Side-chain replacements in a minibinder against a DUF309 domain-containing protein

The target, a DUF309 domain-containing protein from a Planctomycetota bacterium, was represented by this sequence: MGDGGDFIGLPDTVLWQRALKFYRAHDWFMVHEVLEVLWKRSSGNDAEFYQAFLQAAVSLYHYANANFSGARTLAKSAISRFADLPAGFHGVDVHGFLNQFEALMSPIINGVQGLRPLDASMAPKIQAP

The starting design was an 89-residue minibinder: MSIEELMKLLAEVVEKDPEKRIKVMREIAEEFAKLPPEEKKKLAKKAIEMIKKNPELKEYFSPPNSSRGVHLFGVLTEEEFKKLLEEDQ

Co-folded model of the target and the binder:
Amino acid sequence: MGDGGDFIGLPDTVLWQRALKFYRAHDWFMVHEVLEVLWKRSSGNDAEFYQAFLQAAVSLYHYANANFSGARTLAKSAISRFADLPAGFHGVDVHGFLNQFEALMSPIINGVQGLRPLDASMAPKIQAP
Amino acid sequence: MSIEELMKLLAEVVEKDPEKRIKVMREIAEEFAKLPPEEKKKLAKKAIEMIKKNPELKEYFSPPNSSRGVHLFGVLTEEEFKKLLEEDQ
């Protein structure tokens, strides 16, 4: 139960805290790894919540690596999922994040040419306790 | 280590050593991101062949879709990936 050095044995609350820490460090690959564990063992709105942030993180990963096609695909999916969630969920300002994320990803979604890779400092902020 | 060697190593460790799996996947993702689009597509096709031999790898090499977010191979659409899997079966 969490003593093996892997994610599967850890409680959901610990894993979410780790995902937040990785997100704030702009380590979107590790955000994805943690949220995939949470998503695979959850259901309903919990699963949708984790999947939305997971897809947003992978979108930012691709954007940072100039893979704009992959970033666009995941951004569209994440935006749709965030829109279907309550405005606040698990103490997170979900629609506040959605508004920031949608604004950031709009040039990619609209096919603007000549974009630079993501500057990590421009990533949307997750407001949570 | 080449990306193809890393993909073979991933197949050996995928369910046996979670920390090594994550480390190897991170290395694959970093090297894949540096590749030109045509090389990315070649490796996506090789990943399909590897999944045929080890179906457990599907979770790690699948393109983005509504169910998964792990997508080392964002150059293919979900439909293109499914078609390649079906044609090779």

The site was largely helical, with an aromatic and hydrophobic surface around target F29, Y61 and L74 and charged groups at target D27, E33, E36 and K40. In helix 2 of the starting binder, M25, R26 and A29 lay against target F29, while R21 and R26 formed salt bridges with target E33 and D27, respectively. Further along, binder E59 paired with target K40, and binder R68 with target E36.

All structures and effects described here were computed, and none was measured experimentally. Each candidate was compared with the parent sequence, the best design up to that point. Residues belong to the binder unless marked as the target's.

The first candidate carried E19→M, K40→T and E59→D, and its predicted affinity was essentially unchanged. M19 kept the glutamate's contact with target G5 and also reached target F7, whereas the shorter D59 lost the salt bridge to target K40. Position 40 made no lasting contact in either form. The gain and loss may have offset each other, and the parent sequence was retained.

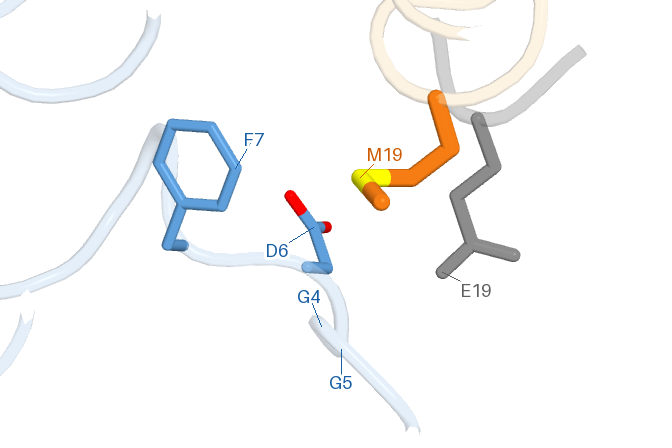
E19→M beside target G4, G5, D6 and F7, with the old side chain in gray, the new one in orange and target residues in blue. Dashes in these pictures mark polar contacts in a single prediction; only those that persist from model to model count as bonds in the text.

With I22→A, M25→W and G74→K, predicted affinity decreased. M25 had rested against target F29, while I22 had grazed target F29, M30 and E33, and G74 target S69 and G70. The candidate could not be placed reliably, so crowding by the larger tryptophan or lysine remained only a possibility.

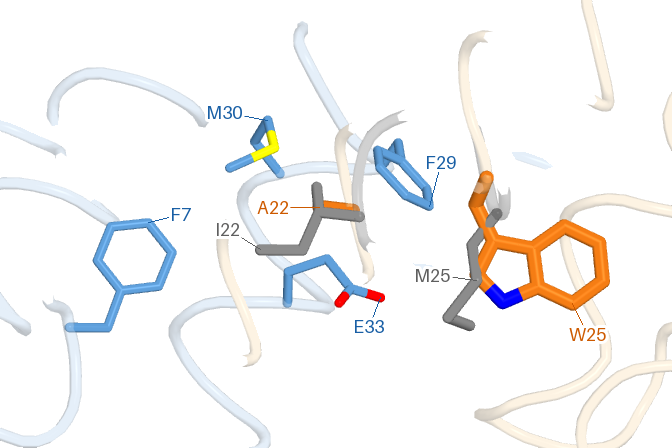
I22→A and M25→W with target F7, F29, M30 and E33.

The modelled interface deteriorated under M25→R, E30→P and A33→G. The original residues had met target F29, Y61 (lightly) and N65, respectively, and no dependable arrangement emerged for their replacements. Proline and glycine both tend to destabilize helices, so helix 2 may have suffered as a whole.

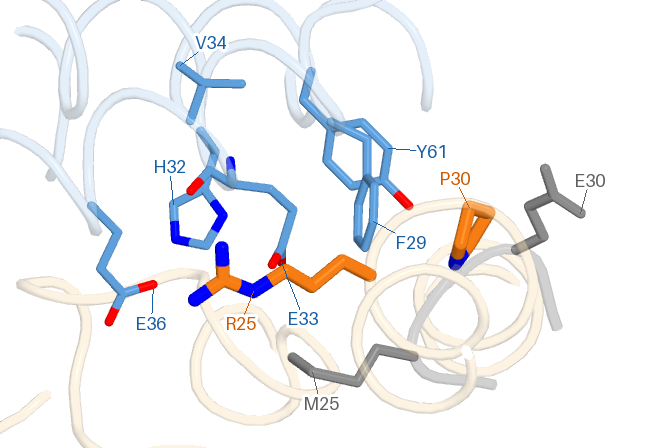
M25→R and E30→P, superimposed on the parent pose, near target F29, H32, E33 and Y61.

Combining I22→K, S66→P and K82→E decreased predicted affinity and left the binding geometry uncertain. Of the three original residues, only I22 had approached the target. A charge beside target F29 and M30 may have been unfavorable, although proline could also have distorted the loop before helix 5.

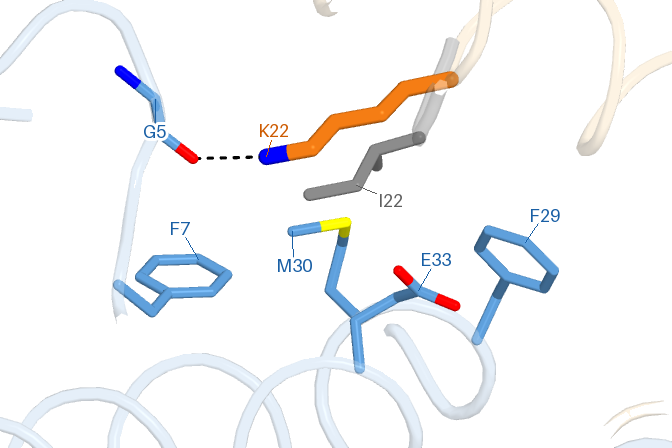
I22→K among target F7, F29, M30 and E33.

A33→Q and N65→P left the modelled interface about as good as before. Glutamine extended the alanine's contact with target N65 to target Y61, while proline gave up a marginal contact with target Q55. Elsewhere, R26 gained contact with target M30 and E59 lost its salt bridge. The parent sequence stayed as it was.

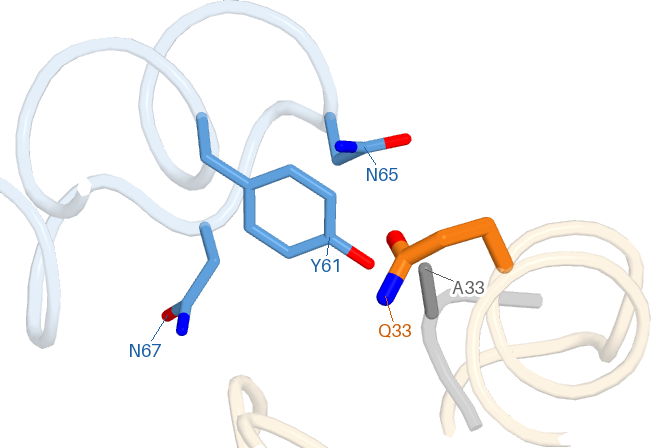
A33→Q with target Y61, N65 and N67.

Predicted affinity decreased for the candidate bearing R26→K and P64→N. R26 had both paired with target D27 and lain against target F29, and P64 had contacted target L74. The new contacts could not be established. Lysine keeps the charge but lacks arginine's flat guanidinium group, which may have mattered, as may the loss of a rigid, nonpolar proline.

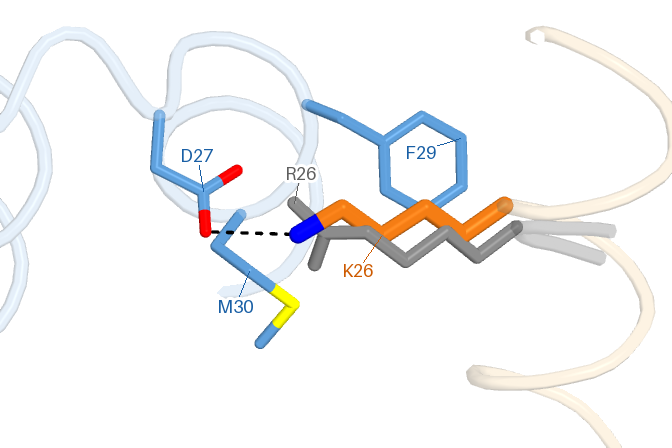
R26→K beside target D27, F29 and M30.

When E19→D was paired with E30→L, the modelled interface deteriorated. E19 had contacted target G5, and E30 had only brushed target Y61. These modest contacts did not explain the result, and the candidate yielded no trustworthy complex.

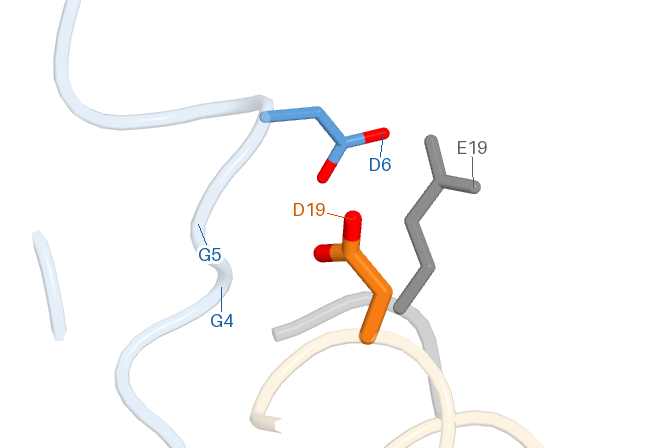
E19→D next to target G4, G5 and D6.

With N65→P, H71→F and F73→G, the modelled interface improved. A marginal contact at position 65 became a backbone hydrogen bond to target Q55, and G73 made one to target N67, where phenylalanine had had no stable partner. Position 71 exchanged a faint contact with target H62 for one with target F29. A better-seated backbone was a plausible cause, though no replacement was isolated. All three entered the parent sequence.

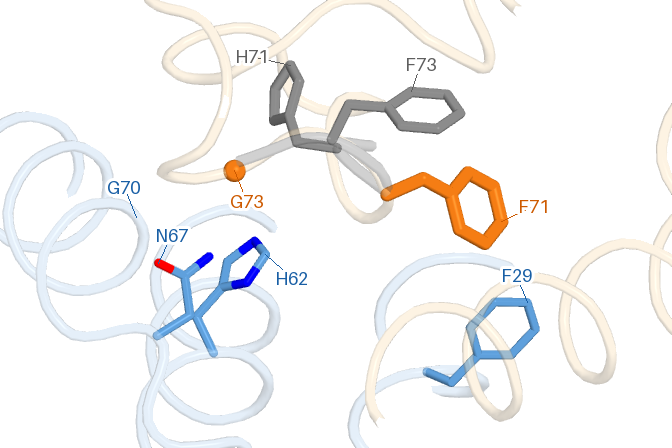
H71→F and F73→G with target F29, H62, N67 and G70, the old binder superimposed on the new pose.

M25→V together with R68→D decreased predicted affinity sharply, and no reliable pose was obtained. R68 had formed a salt bridge with target E36, despite the like charge of target K40 nearby, so aspartate probably turned that attraction into repulsion. The shorter valine may also have lost methionine's reach to target F29.

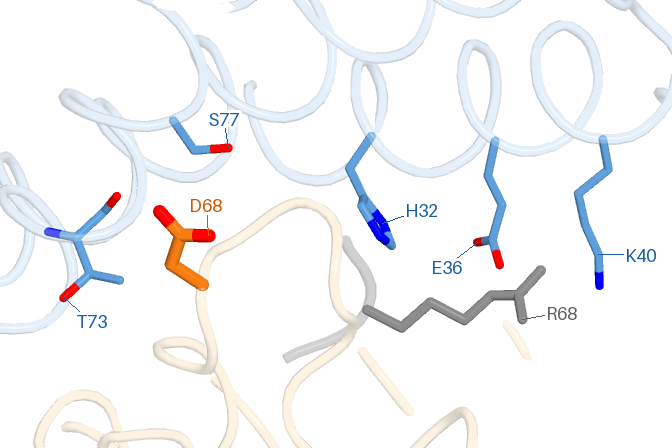
R68→D, superimposed on the parent pose, near target H32, E36 and K40.

The next candidate combined A33→Q, L35→G and G73→F, and predicted affinity increased. Q33 kept the contact with target N65 and used its amide to hydrogen-bond to target N67, while the restored F73 gave up its bond to that residue. Position 35 had no lasting contact before or after. S67 also gained a hydrogen bond to target H32, and P64 left target L74. Because A33→Q had earlier appeared in a neutral candidate, any benefit from it probably depended on context. This candidate became the parent sequence.

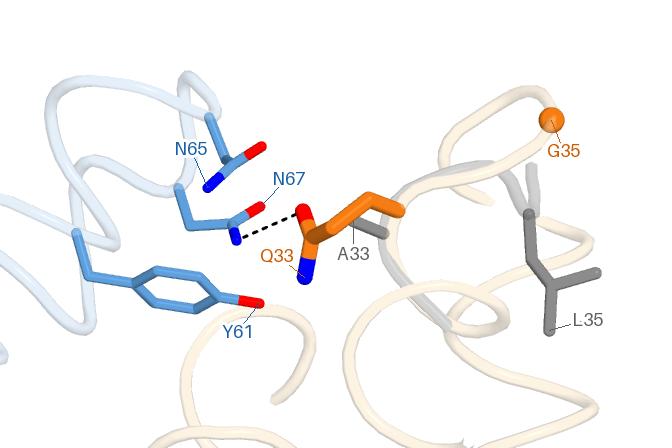
A33→Q and L35→G with target Y61, N65 and N67.

Under E15→R, R21→D and R68→E, the modelled interface deteriorated severely. E15 had had no stable partner, but R21 had paired with target E33, and R68 with target E33 and E36. Although the candidate's placement was uncertain, two charge reversals facing the same acidic patch offered a likely explanation.

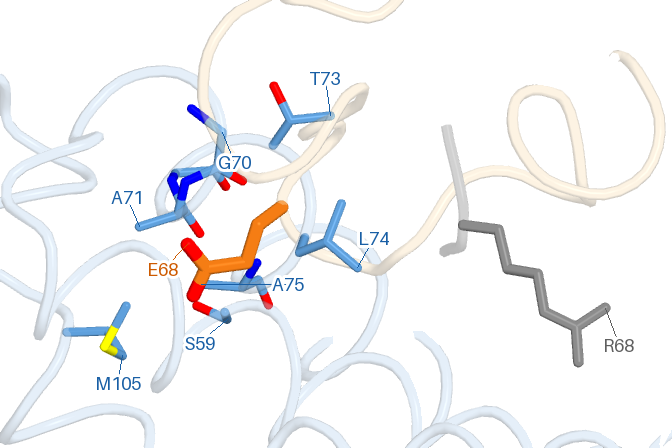
R68→E, superimposed on the parent pose, with target residues including G70, R72, T73 and L74.

E15→A, R68→D and T77→F decreased predicted affinity. D68 hydrogen-bonded to target H32 but sat close to target E33 and E36, the acids with which arginine had paired, supporting the inference of repulsion. Positions 15 and 77 stayed out of the interface. New contacts at M25, K40 and F71 came with losses at P18, I22 and V70, and apparently did not compensate.

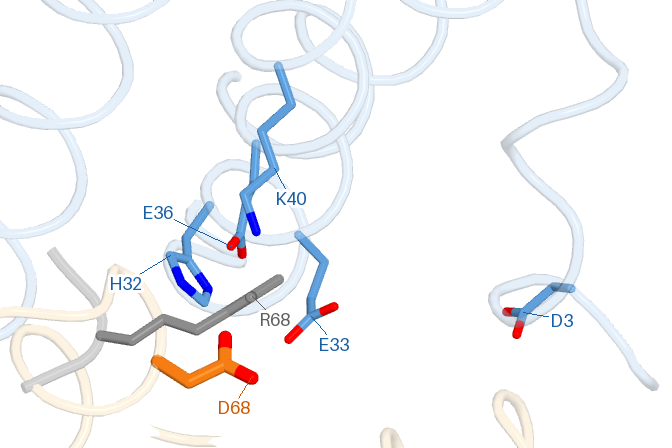
R68→D among target H32, E33, E36 and K40.

For R26→L with V70→M, the decrease in predicted affinity was large, and the complex could not be modelled with confidence. Leucine could not reproduce the salt bridge from R26 to target D27. V70 had fitted against target V58, H62 and L74, with a backbone hydrogen bond to that histidine, and a longer methionine may have disturbed the fit. Either replacement could have been responsible.

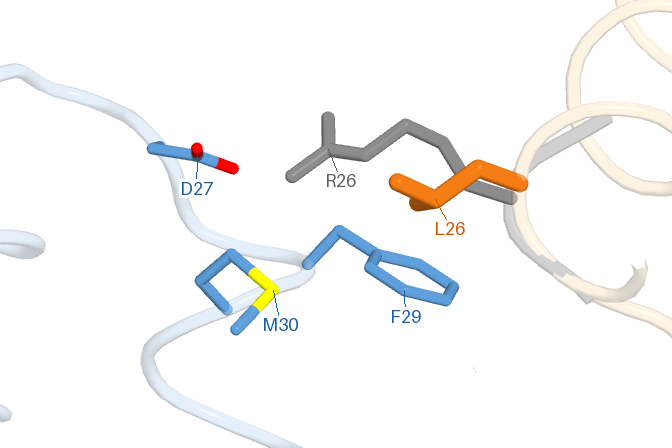
R26→L, superimposed on the parent pose, beside target D27, F29 and M30.

G35→L, P65→N and F71→H restored three starting residues, and the modelled interface deteriorated. P65 had made backbone hydrogen bonds to target Q51 and Q55, and F71 had by now settled against target F29, H32 and Y61. None of the restored residues held a stable contact. S67 and V70 also lost their hydrogen bonds, although E59 regained its salt bridge. The more polar histidine plausibly suited this aromatic surface less well than phenylalanine.

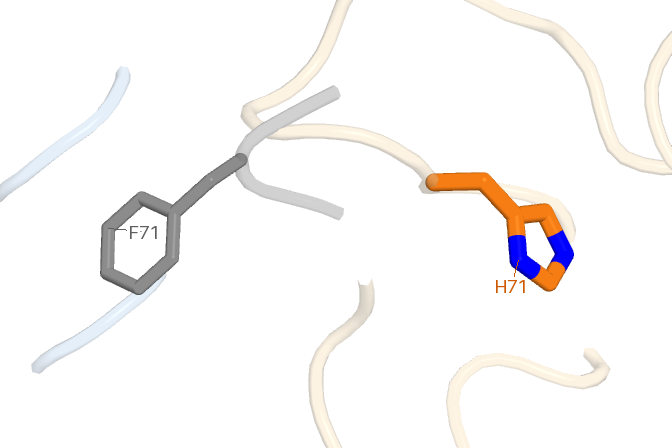
F71→H, with the old binder superimposed on the new pose and no target residue near enough to be drawn.

Predicted affinity held roughly level with P65→L, S66→L and K82→E. L65 lost the backbone bonds to target Q51 and Q55, but L66 lay against target Q55 and L74, where serine had only skimmed target E36. Position 82 remained uninvolved, and several contacts shifted elsewhere. New packing may have balanced the lost hydrogen bonds, and the replacements were not carried forward.

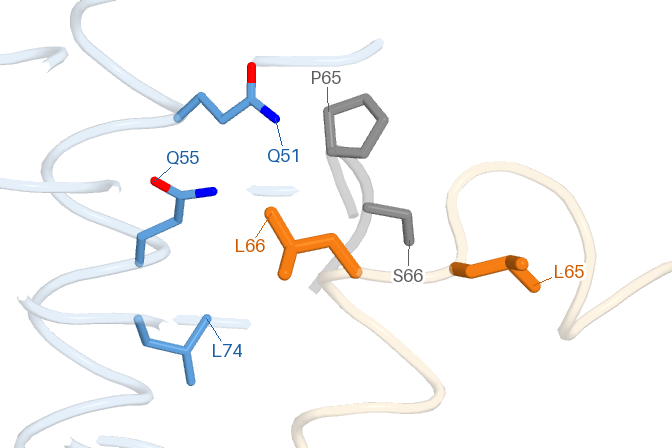
P65→L and S66→L with target Q51, Q55 and L74, the old binder superimposed on the new pose.

After E15→D and I22→T, the modelled interface deteriorated. Position 15 again made no lasting contact. I22 had lain against target M30 and E33, whereas the smaller, polar threonine met target G4 instead, and both the R21 salt bridge and the S67 hydrogen bond disappeared. This suggested that a hydrophobic residue at position 22 helped to seat helix 2.

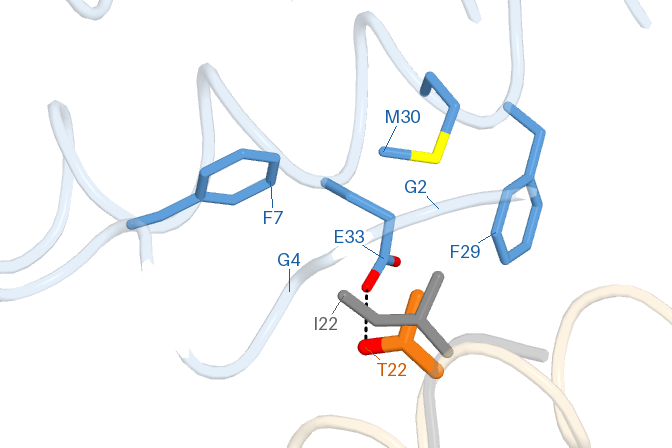
I22→T with target G4, F7, F29, M30 and E33.

With F32→M and P63→N, predicted affinity increased greatly. Neither original residue had engaged the target, nor did M32, and N63 only grazed target K40. Elsewhere, I22 and M25 closed onto target F29 and binder K40 hydrogen-bonded to the backbone of target N65, while I22 left target M30 and V70 left target V58. Direct contacts did not explain so large a gain, which may have come from a repositioning of the binder. Both replacements were kept.

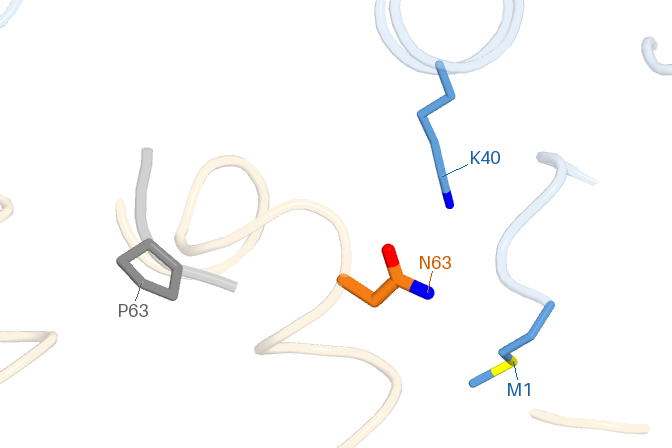
P63→N near target M1 and K40, the old binder superimposed on the new pose.

This candidate was the best overall, with a confidently modelled interface and a predicted affinity far above that of the start. It carried F32→M, A33→Q, L35→G, P63→N, N65→P and H71→F, giving the sequence: MSIEELMKLLAEVVEKDPEKRIKVMREIAEEMQKGPPEEKKKLAKKAIEMIKKNPELKEYFSNPPSSRGVFLFGVLTEEEFKKLLEEDQ

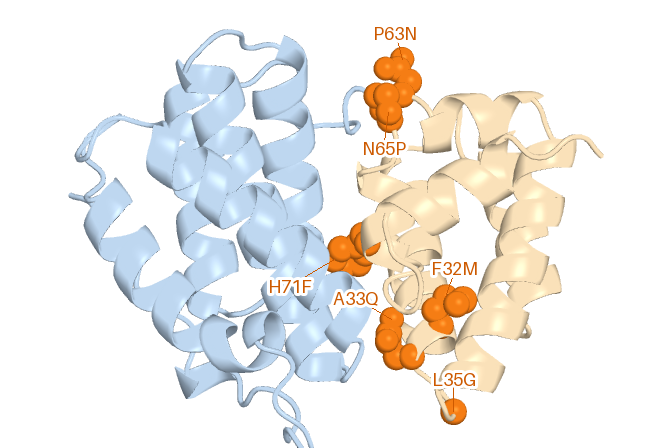
The final complex, with the target in pale blue, the binder in pale orange and side chains that differ from the start as orange spheres.

Taken together, the predictions favored a binder that covered the target's aromatic surface from two helices. Helix 2 presented the aliphatic I22 and M25 to target F29, and helix 5 set the phenyl ring of F71 among target W28, F29, H32, V58 and Y61. Arginines at positions 26 and 68 met the acidic target D27 and E36. Hydrogen bonds completed the modelled interface, from the long polar Q33 and K40 to target N67, from S67 to target E36, and from the backbone of V70 and F71 to target H62. M32 and N63 were favored as a pair despite having little direct contact.

The predictions most consistently disfavored an acid at position 68, followed by small or polar residues at 22 and the loss of M25 or R26. Candidates with an acid at 21, a longer side chain at 70, or proline and glycine within helix 2 also fared poorly. Because every candidate combined replacements, these preferences for individual positions remained inferences.